A nanobody against human RPUSD3

The starting design was a 123-residue nanobody directed at the human mitochondrial mRNA pseudouridine synthase RPUSD3.

Target sequence: LGVRPVPEDAGFGTEARHQRQPRGSCQRSGPLGDQPFAGLLPKNLSREELVDALRAAVVDRKGPLVTLNKPQGLPVTGKPGELTLFSVLPELSQSLGLREQELQVVRASGKESSGLVLLSSCPQTASRLQKYFTHARRAQRPTATYCAVTDGIPAASEGKIQAALKLEHIDGVNLTVPVKAPSRKDILEGVKKTLSHFRVVATGSGCALVQLQPLTVFSSQLQVHMVLQLCPVLGDHMYSARVGTVLGQRFLLPAENNKPQRQVLDEALLRRLHLTPSQAAQLPLHLHLHRLLLPGTRARDTPVELLAPLPPYFSRTLQCLGLRLQ

Starting nanobody: EVQLVESGGGLVKPGGSLRLSCAASGFTFSNYAAAWFRQAPGKEREFVSAISWSGSTYYADSVKGRFTISRDNAKNSLYLQMNSLRAEDTAVYYCAATPGYEDFFSSHEYDYWGQGTLVTVSS

Backbone model:
């Protein structure tokens, strides 16, 4: 049940130490009402427009593999009839010249996050890669690296986050809730132990640029993991209210008593981001699947690295806060 | 002891129908998402259909309109109604369940698996 800290390198690459960037200038947010941040999907997107946006979001094609940089806010799955990534895969396949081959989702970023999605037109390739990811996860060898901007700076510059999580359905919304010391009964009722690694890459203006590597799969686990570190992800309008502040000290509030609320940022942070409170309530989630390692074509080959560029709103935030990925 | 036990497989002619069942025990099935996967001889296991704990359903393109997934939480059971069967549907069908997921399609999202039931579609 307990997970001891991983002693070896967690695969974070060459950005082992964080640094504070000089204060940078940034442009004011535009006056556009319901989508004030650059790079977001329009609200009234048609099916054809979504297919066009996804085709433009292709960042790599290797044999049967198609890699997308998924925009924030596009659900992967949903109710029948809902516009989702899954719902338009046939049209996307046709648009990419894959004829009658079915595209399958092999790996995807979460619903609210942005970044890498790996698709395959070959079922055998999809199966092989899914096995690879499962084996790596169980061996505690990370293959996925997310970038996040956090409100708050974690106390440690790197570490592991372990939490037992469950889903609760409240008012039509699935919420991820931590469970202390889960019993065997709790596990049988759907509580799952989760694990991620983190590393602080840079700090500035009371915020951190953090790399996160999940070693388990659970809805919203990275958002909740950062809440448990008292450093909610910027733009987290689901879980950030679980962090309270009294006399300058942060603490966790009970999850069952703190339903989703728009994230509230302090006045100094709003000024650094050049945002009004109204605009901050529209912040997109700053959680991006930036890097994915795939096995090489041959057994002796080095792993292949896939990268997704940061969304424009993410890059703007880094600039405003004086943070740098490299 | 957690168990998922499939049943209802068998031999059927092309165009026929078959209903698979999966009996769950040893855990609170109503709190889990559940799915069917299949593996044809000499091929990799592939996604067929999934149903969330709240009842939303998802299907692989190859089975849409022909297969229907359903669940009965009172009986701790998952079902797959297969109509208009084709030779390419011949496979071992597996039941799977997981308490948490980010999408329904990846086998790595599923914690518990059954032993499988064979479906053969031939003349």

All structures and binding outcomes here were computed, and none was measured. Numbering runs sequentially along each chain rather than by an antibody scheme, and residues are the nanobody's unless marked as the target's.

In CDR1, Phe27, Thr28, Asn31 and Tyr32 lay along target Ile187 to Gly190. In CDR2, Trp53 rested on target His169 and Asn174, and Tyr58 on target Thr77 and Gly78. CDR3 reached target Phe86, Thr134, Val217 and Ser219, with a salt bridge from Asp111 to target Lys192. Framework residues Glu44 and Asp61 also made contact.

1. Trp53→Tyr + Phe105→Tyr changed the CDR2 ring on target His169 and Asn174 and the CDR3 ring on target Thr77, Phe86 and Val105. Predicted binding was about the same, so the start remained the baseline. The pose shifted: Tyr53 left target His169 and hydrogen-bonded to target Ser219, while Tyr105 left target Thr77. Gains and losses may have cancelled.

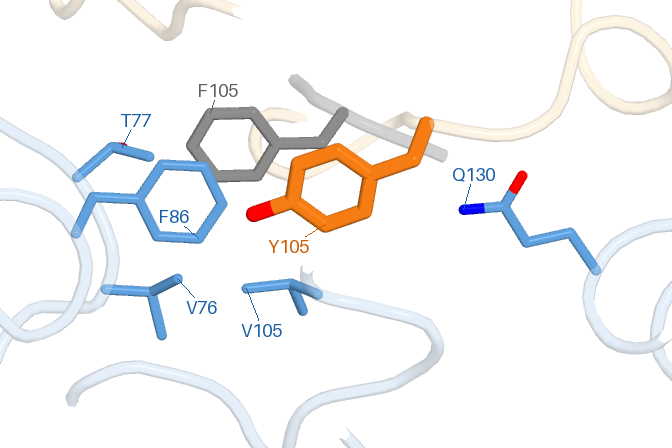
Phe105→Tyr near target Thr77, Phe86 and Val105, with the old side chain gray, the new one orange and target residues blue. In every panel, a dashed line is a polar contact in that particular model; the description keeps to bonds found in a majority of the models.

2. Lys64→Glu + Phe105→Tyr paired the same CDR3 mutation with a charge reversal at a framework position lacking steady target contact. The modelled interaction became far weaker, and no reliable pose emerged. Since mutant 1 had tolerated Tyr105, suspicion fell on Glu64, though it was not tested alone.

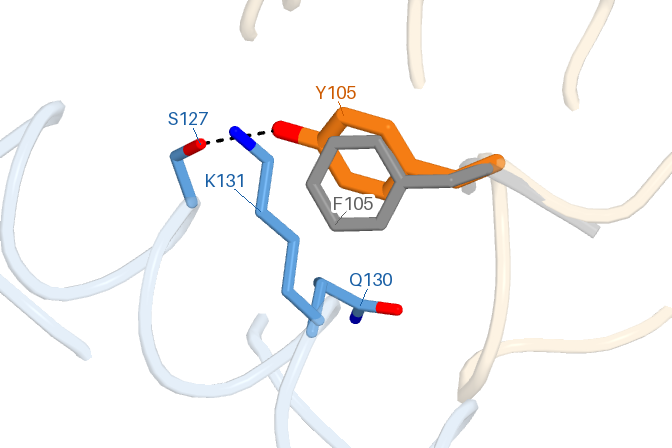
Phe105→Tyr near target Ser127, Gln130 and Lys131, with the old binder superimposed on the new pose.

3. Tyr32→Trp + Phe105→Tyr again changed position 105, now with the CDR1 tyrosine that hydrogen-bonded to the backbone of target Ile187 and Leu188. This mutant was predicted to bind worse. Tyr105 kept the old ring's contacts, but Trp32 touched only target Gly190. Losing the hydroxyl and its hydrogen bonds was the likely cost.

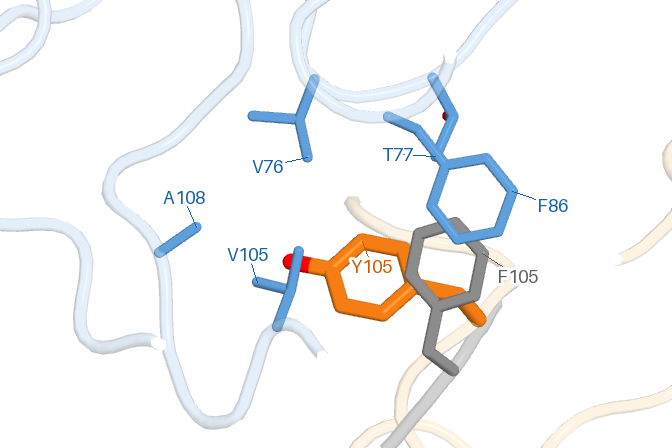
Phe105→Tyr among target Val76, Thr77, Phe86 and Val105.

4. Phe105→Tyr + Tyr110→Phe added a hydroxyl to the ring on target Phe86 and removed one from a CDR3 residue with no steady partner. The modelled interaction got stronger, and this became the baseline. Neither new side chain made steady contact, but Gly100 gained a backbone hydrogen bond with target Ser219, and Phe104 met target Val105. The benefit may have come from the loop resettling.

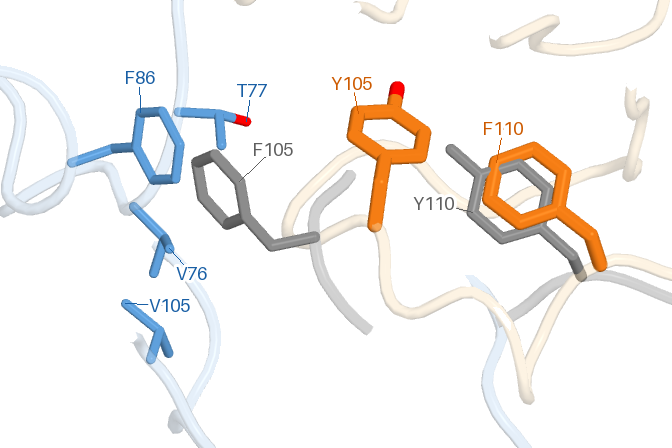
Phe105→Tyr + Tyr110→Phe with target Val76, Thr77, Phe86 and Val105.

5. Ser56→Thr + Phe110→Tyr added a methyl to the CDR2 serine against target Gly78 and restored tyrosine at noncontacting position 110. Predicted binding fell sharply. The nanobody could not be placed with confidence, leaving no contacts to explain the loss.

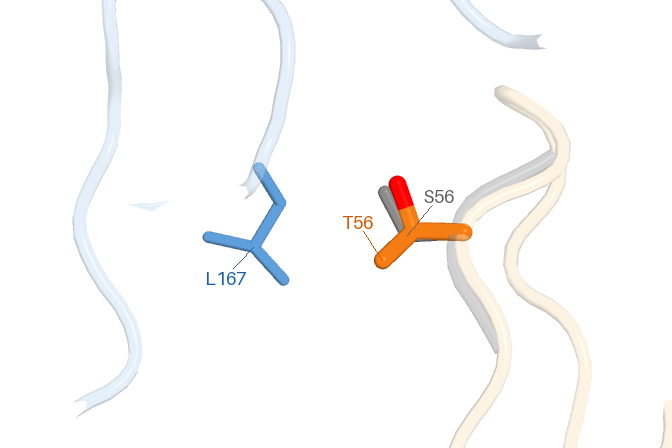
Ser56→Thr near target Leu167, with the old binder overlaid on the new pose.

6. Tyr101→His + Phe110→Tyr combined that reversion with a smaller ring where CDR3 leaned on target Val217. The mutant was predicted to bind better, and both mutations were kept. His101 stayed on target Val217, Glu109 returned to it, and Gly100 added a hydrogen bond to target Ser219. A smaller residue perhaps let the loop sit closer.

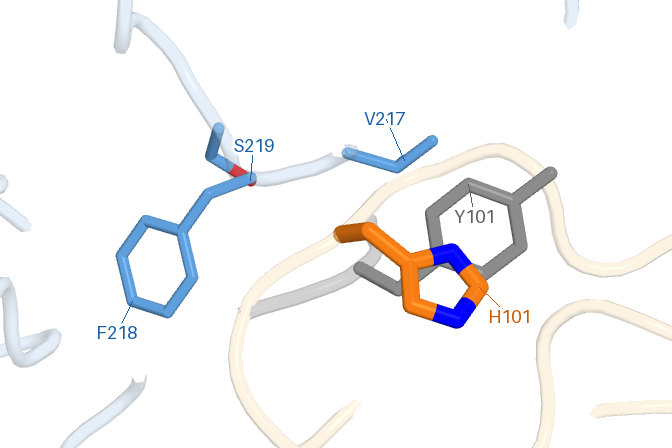
Tyr101→His beside target Val217, Phe218 and Ser219.

7. Ser56→Asp + His101→Tyr replaced the serine now touching target Lys79 and the histidine on target Val217. The modelled interaction got much weaker. Asp56 still touched the lysine, but Tyr101 only grazed target Val217 and Ser219. Gly100 lost its hydrogen bonds to that serine, a plausible cause of the drop.

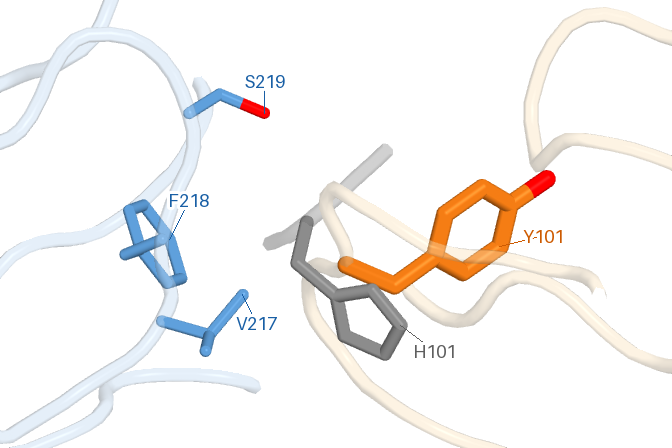
His101→Tyr beside target Val217, Phe218 and Ser219.

8. His101→Tyr + Glu109→Asp altered two CDR3 residues on target Val217; Glu109 also hydrogen-bonded to target Thr134 and paired with target Arg137. Binding was predicted to worsen. Tyr101 held its contact, while Asp109 kept only the salt bridge, probably being too short for the other partners.

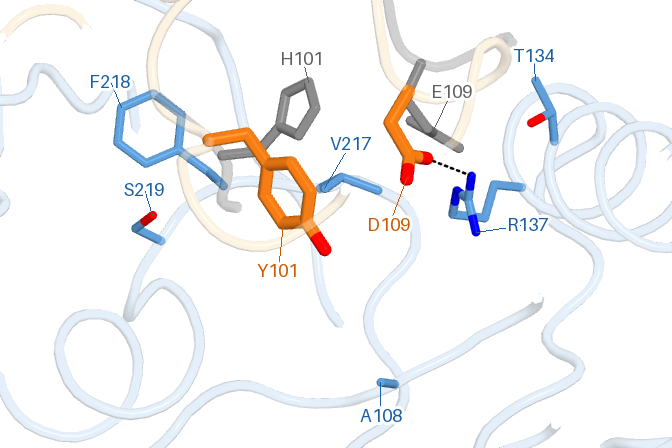
His101→Tyr + Glu109→Asp with target Thr134, Arg137 and Val217.

9. His101→Tyr + Ser107→Thr enlarged the ring on target Val217 and a CDR3 serine without a steady partner. This mutant was predicted to bind far worse and had no dependable pose. Tyr101 was common to three successive losses, which suggested, without proving, that it fitted this baseline poorly.

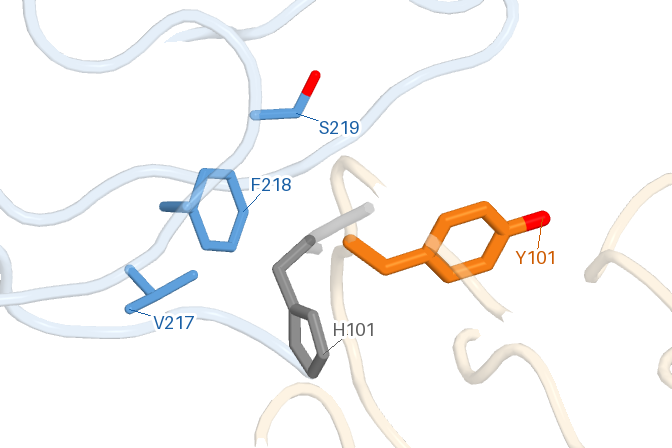
His101→Tyr with target Val217 to Ser219.

10. Ser54→Tyr + Asp61→Arg + Thr98→Glu + His101→Leu + Ser106→Asp spanned CDR2, the framework and CDR3. Ser54 had brushed target Asn174, and Thr98 target Lys192. Asp61 sat near the like-charged target Glu102, His101 on target Val217, and Ser106 on target Gln130. The modelled interaction strengthened, and all five were carried forward. Arg61 lay against target Pro90, Glu98 formed a salt bridge with target Lys192, and Asp111 switched to target Arg138. Tyr54 and Asp106 met the same partners as before, while Leu101 hardly reached its own. Better charge matching probably helped, but no single mutation could be credited.

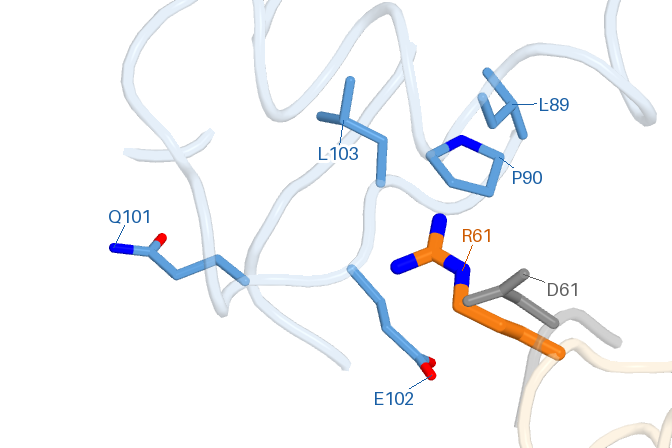
Asp61→Arg near target Leu89, Pro90 and Glu102.

11. Glu102→Asp + Ser107→Ala shortened the CDR3 acid that hydrogen-bonded to target Ser219 and trimmed the noncontacting serine. Predicted binding improved, giving a new baseline. Asp102 kept the hydrogen bond and Ala107 found no steady partner, so the contacts did not explain the gain.

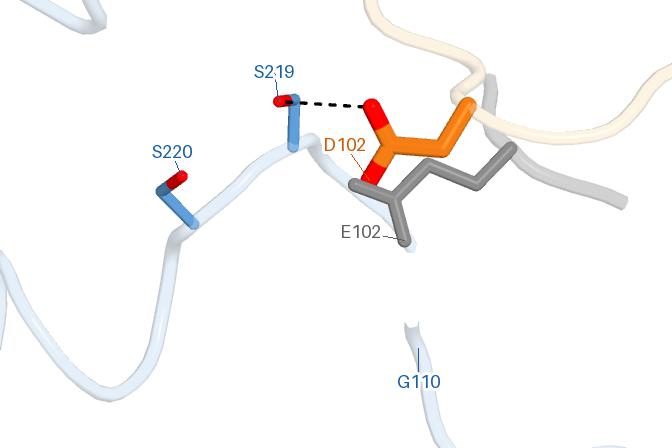
Glu102→Asp beside target Gly110, Ser219 and Ser220.

12. Asn31→Arg + Tyr54→Thr + Ser56→Asp + Asp103→Glu involved all three CDRs. Asn31 had hydrogen-bonded to the backbone of target Glu189, and Asp103 to target Thr77; Tyr54 and Ser56 skimmed target Asn174 and Lys79, respectively. The mutant was predicted to bind slightly better and became the baseline. Salt bridges formed from Arg31 to target Glu168 and from Asp56 to target Lys79. Thr54 met target His169, and Glu103 kept the hydrogen bonds while packing against target Thr77. These additions may have shared in the small gain.

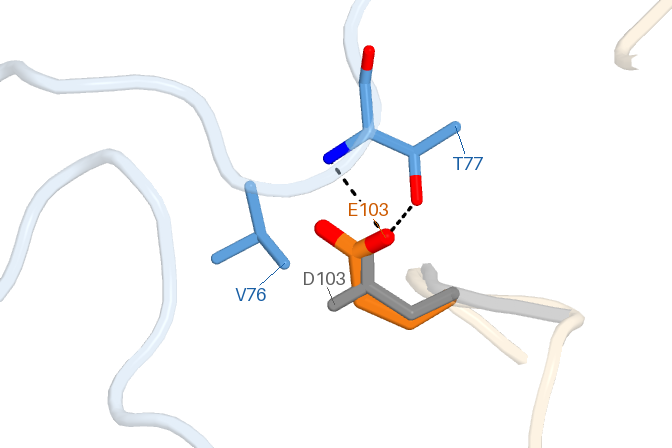
Asp103→Glu against target Val76 and Thr77.

13. Thr57→Tyr enlarged a CDR2 residue in glancing contact with target Pro80. The modelled interaction was essentially unchanged, and the baseline stood. The ring packed against the proline, but Arg61, Glu103 and His108 each lost a hydrogen bond, possibly offsetting it.

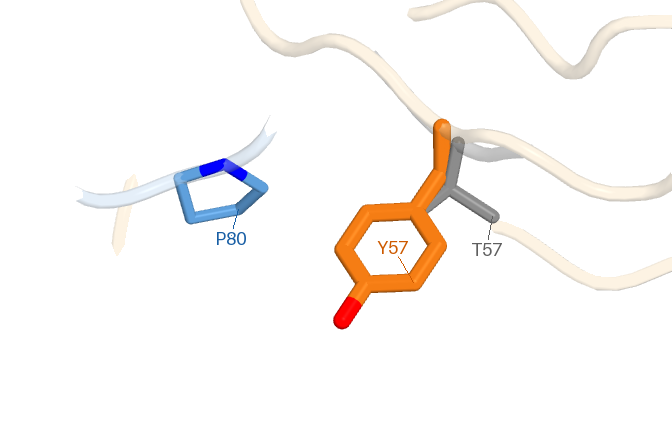
Thr57→Tyr beside target Pro80.

14. Thr54→Glu put an acid where CDR2 touched target His169. Predicted binding held level, and the mutation was not kept. Glu54 hydrogen-bonded to target His169 and Asn174, but Arg61 lost its salt bridge to target Glu102 and approached target Arg47, perhaps an even trade.

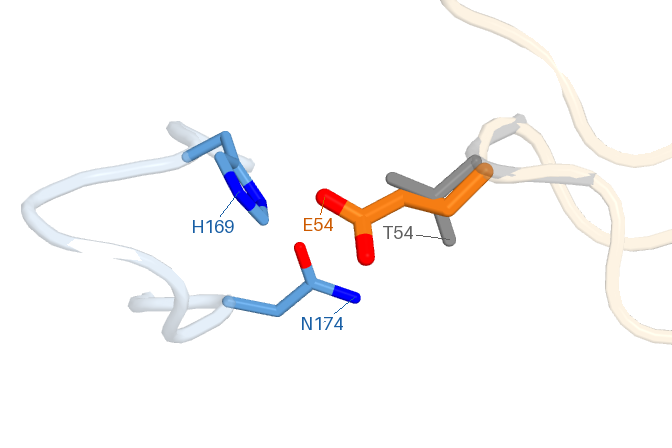
Thr54→Glu with target His169 and Asn174.

15. Arg31→Val removed the CDR1 side chain that paired with target Glu168 and hydrogen-bonded to the backbone of target Leu167. The mutant was predicted to bind about as well, and the baseline stayed. Val31 retained only the packing on target Glu189, suggesting that the arginine's polar contacts added little.

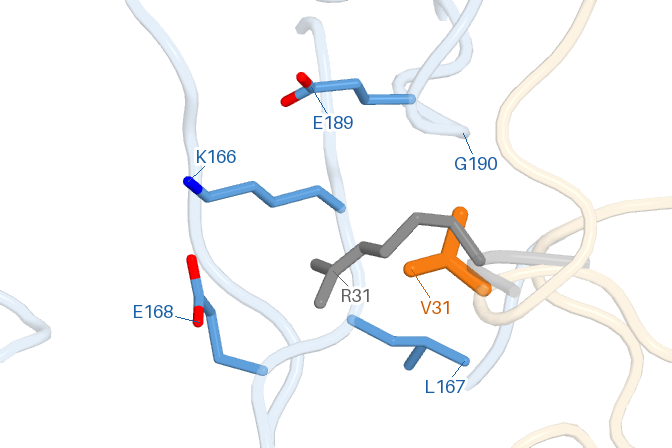
Arg31→Val near target Leu167, Glu168 and Glu189.

The best design was mutant 12, which built on mutants 4, 6, 10 and 11 and was predicted to bind far better than the start.

Final nanobody: EVQLVESGGGLVKPGGSLRLSCAASGFTFSRYAAAWFRQAPGKEREFVSAISWTGDTYYARSVKGRFTISRDNAKNSLYLQMNSLRAEDTAVYYCAAEPGLDEFYDAHEYDYWGQGTLVTVSS

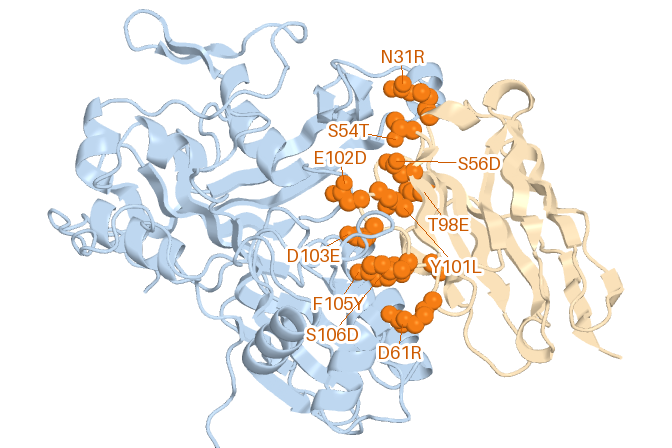
The final complex, with the target pale blue, the nanobody pale orange and side chains that differ from the start as orange spheres.

Overall, the predictions favored a CDR1 that held target Ile187 to Gly190 through Phe27, Thr28 and the hydroxyl-bearing Tyr32, with an aromatic residue at CDR2 position 53. In CDR3 they favored Gly100 and Asp102 bonded to target Ser219, histidine or leucine at 101, an acid at 103 for target Thr77, and glutamate at 109 to reach target Val217. They also favored complementary charges, although the new ones arrived in groups: Asp56, Glu98 and Asp111 facing target Lys79, Lys192 and Arg138, and Arg61 facing target Glu102. Positions 31, 54 and 57 tolerated the single substitutions tried. The predictions argued against Trp32, Thr56, Glu64, Thr107, Asp109 and a return to Tyr101, each seen only alongside another mutation.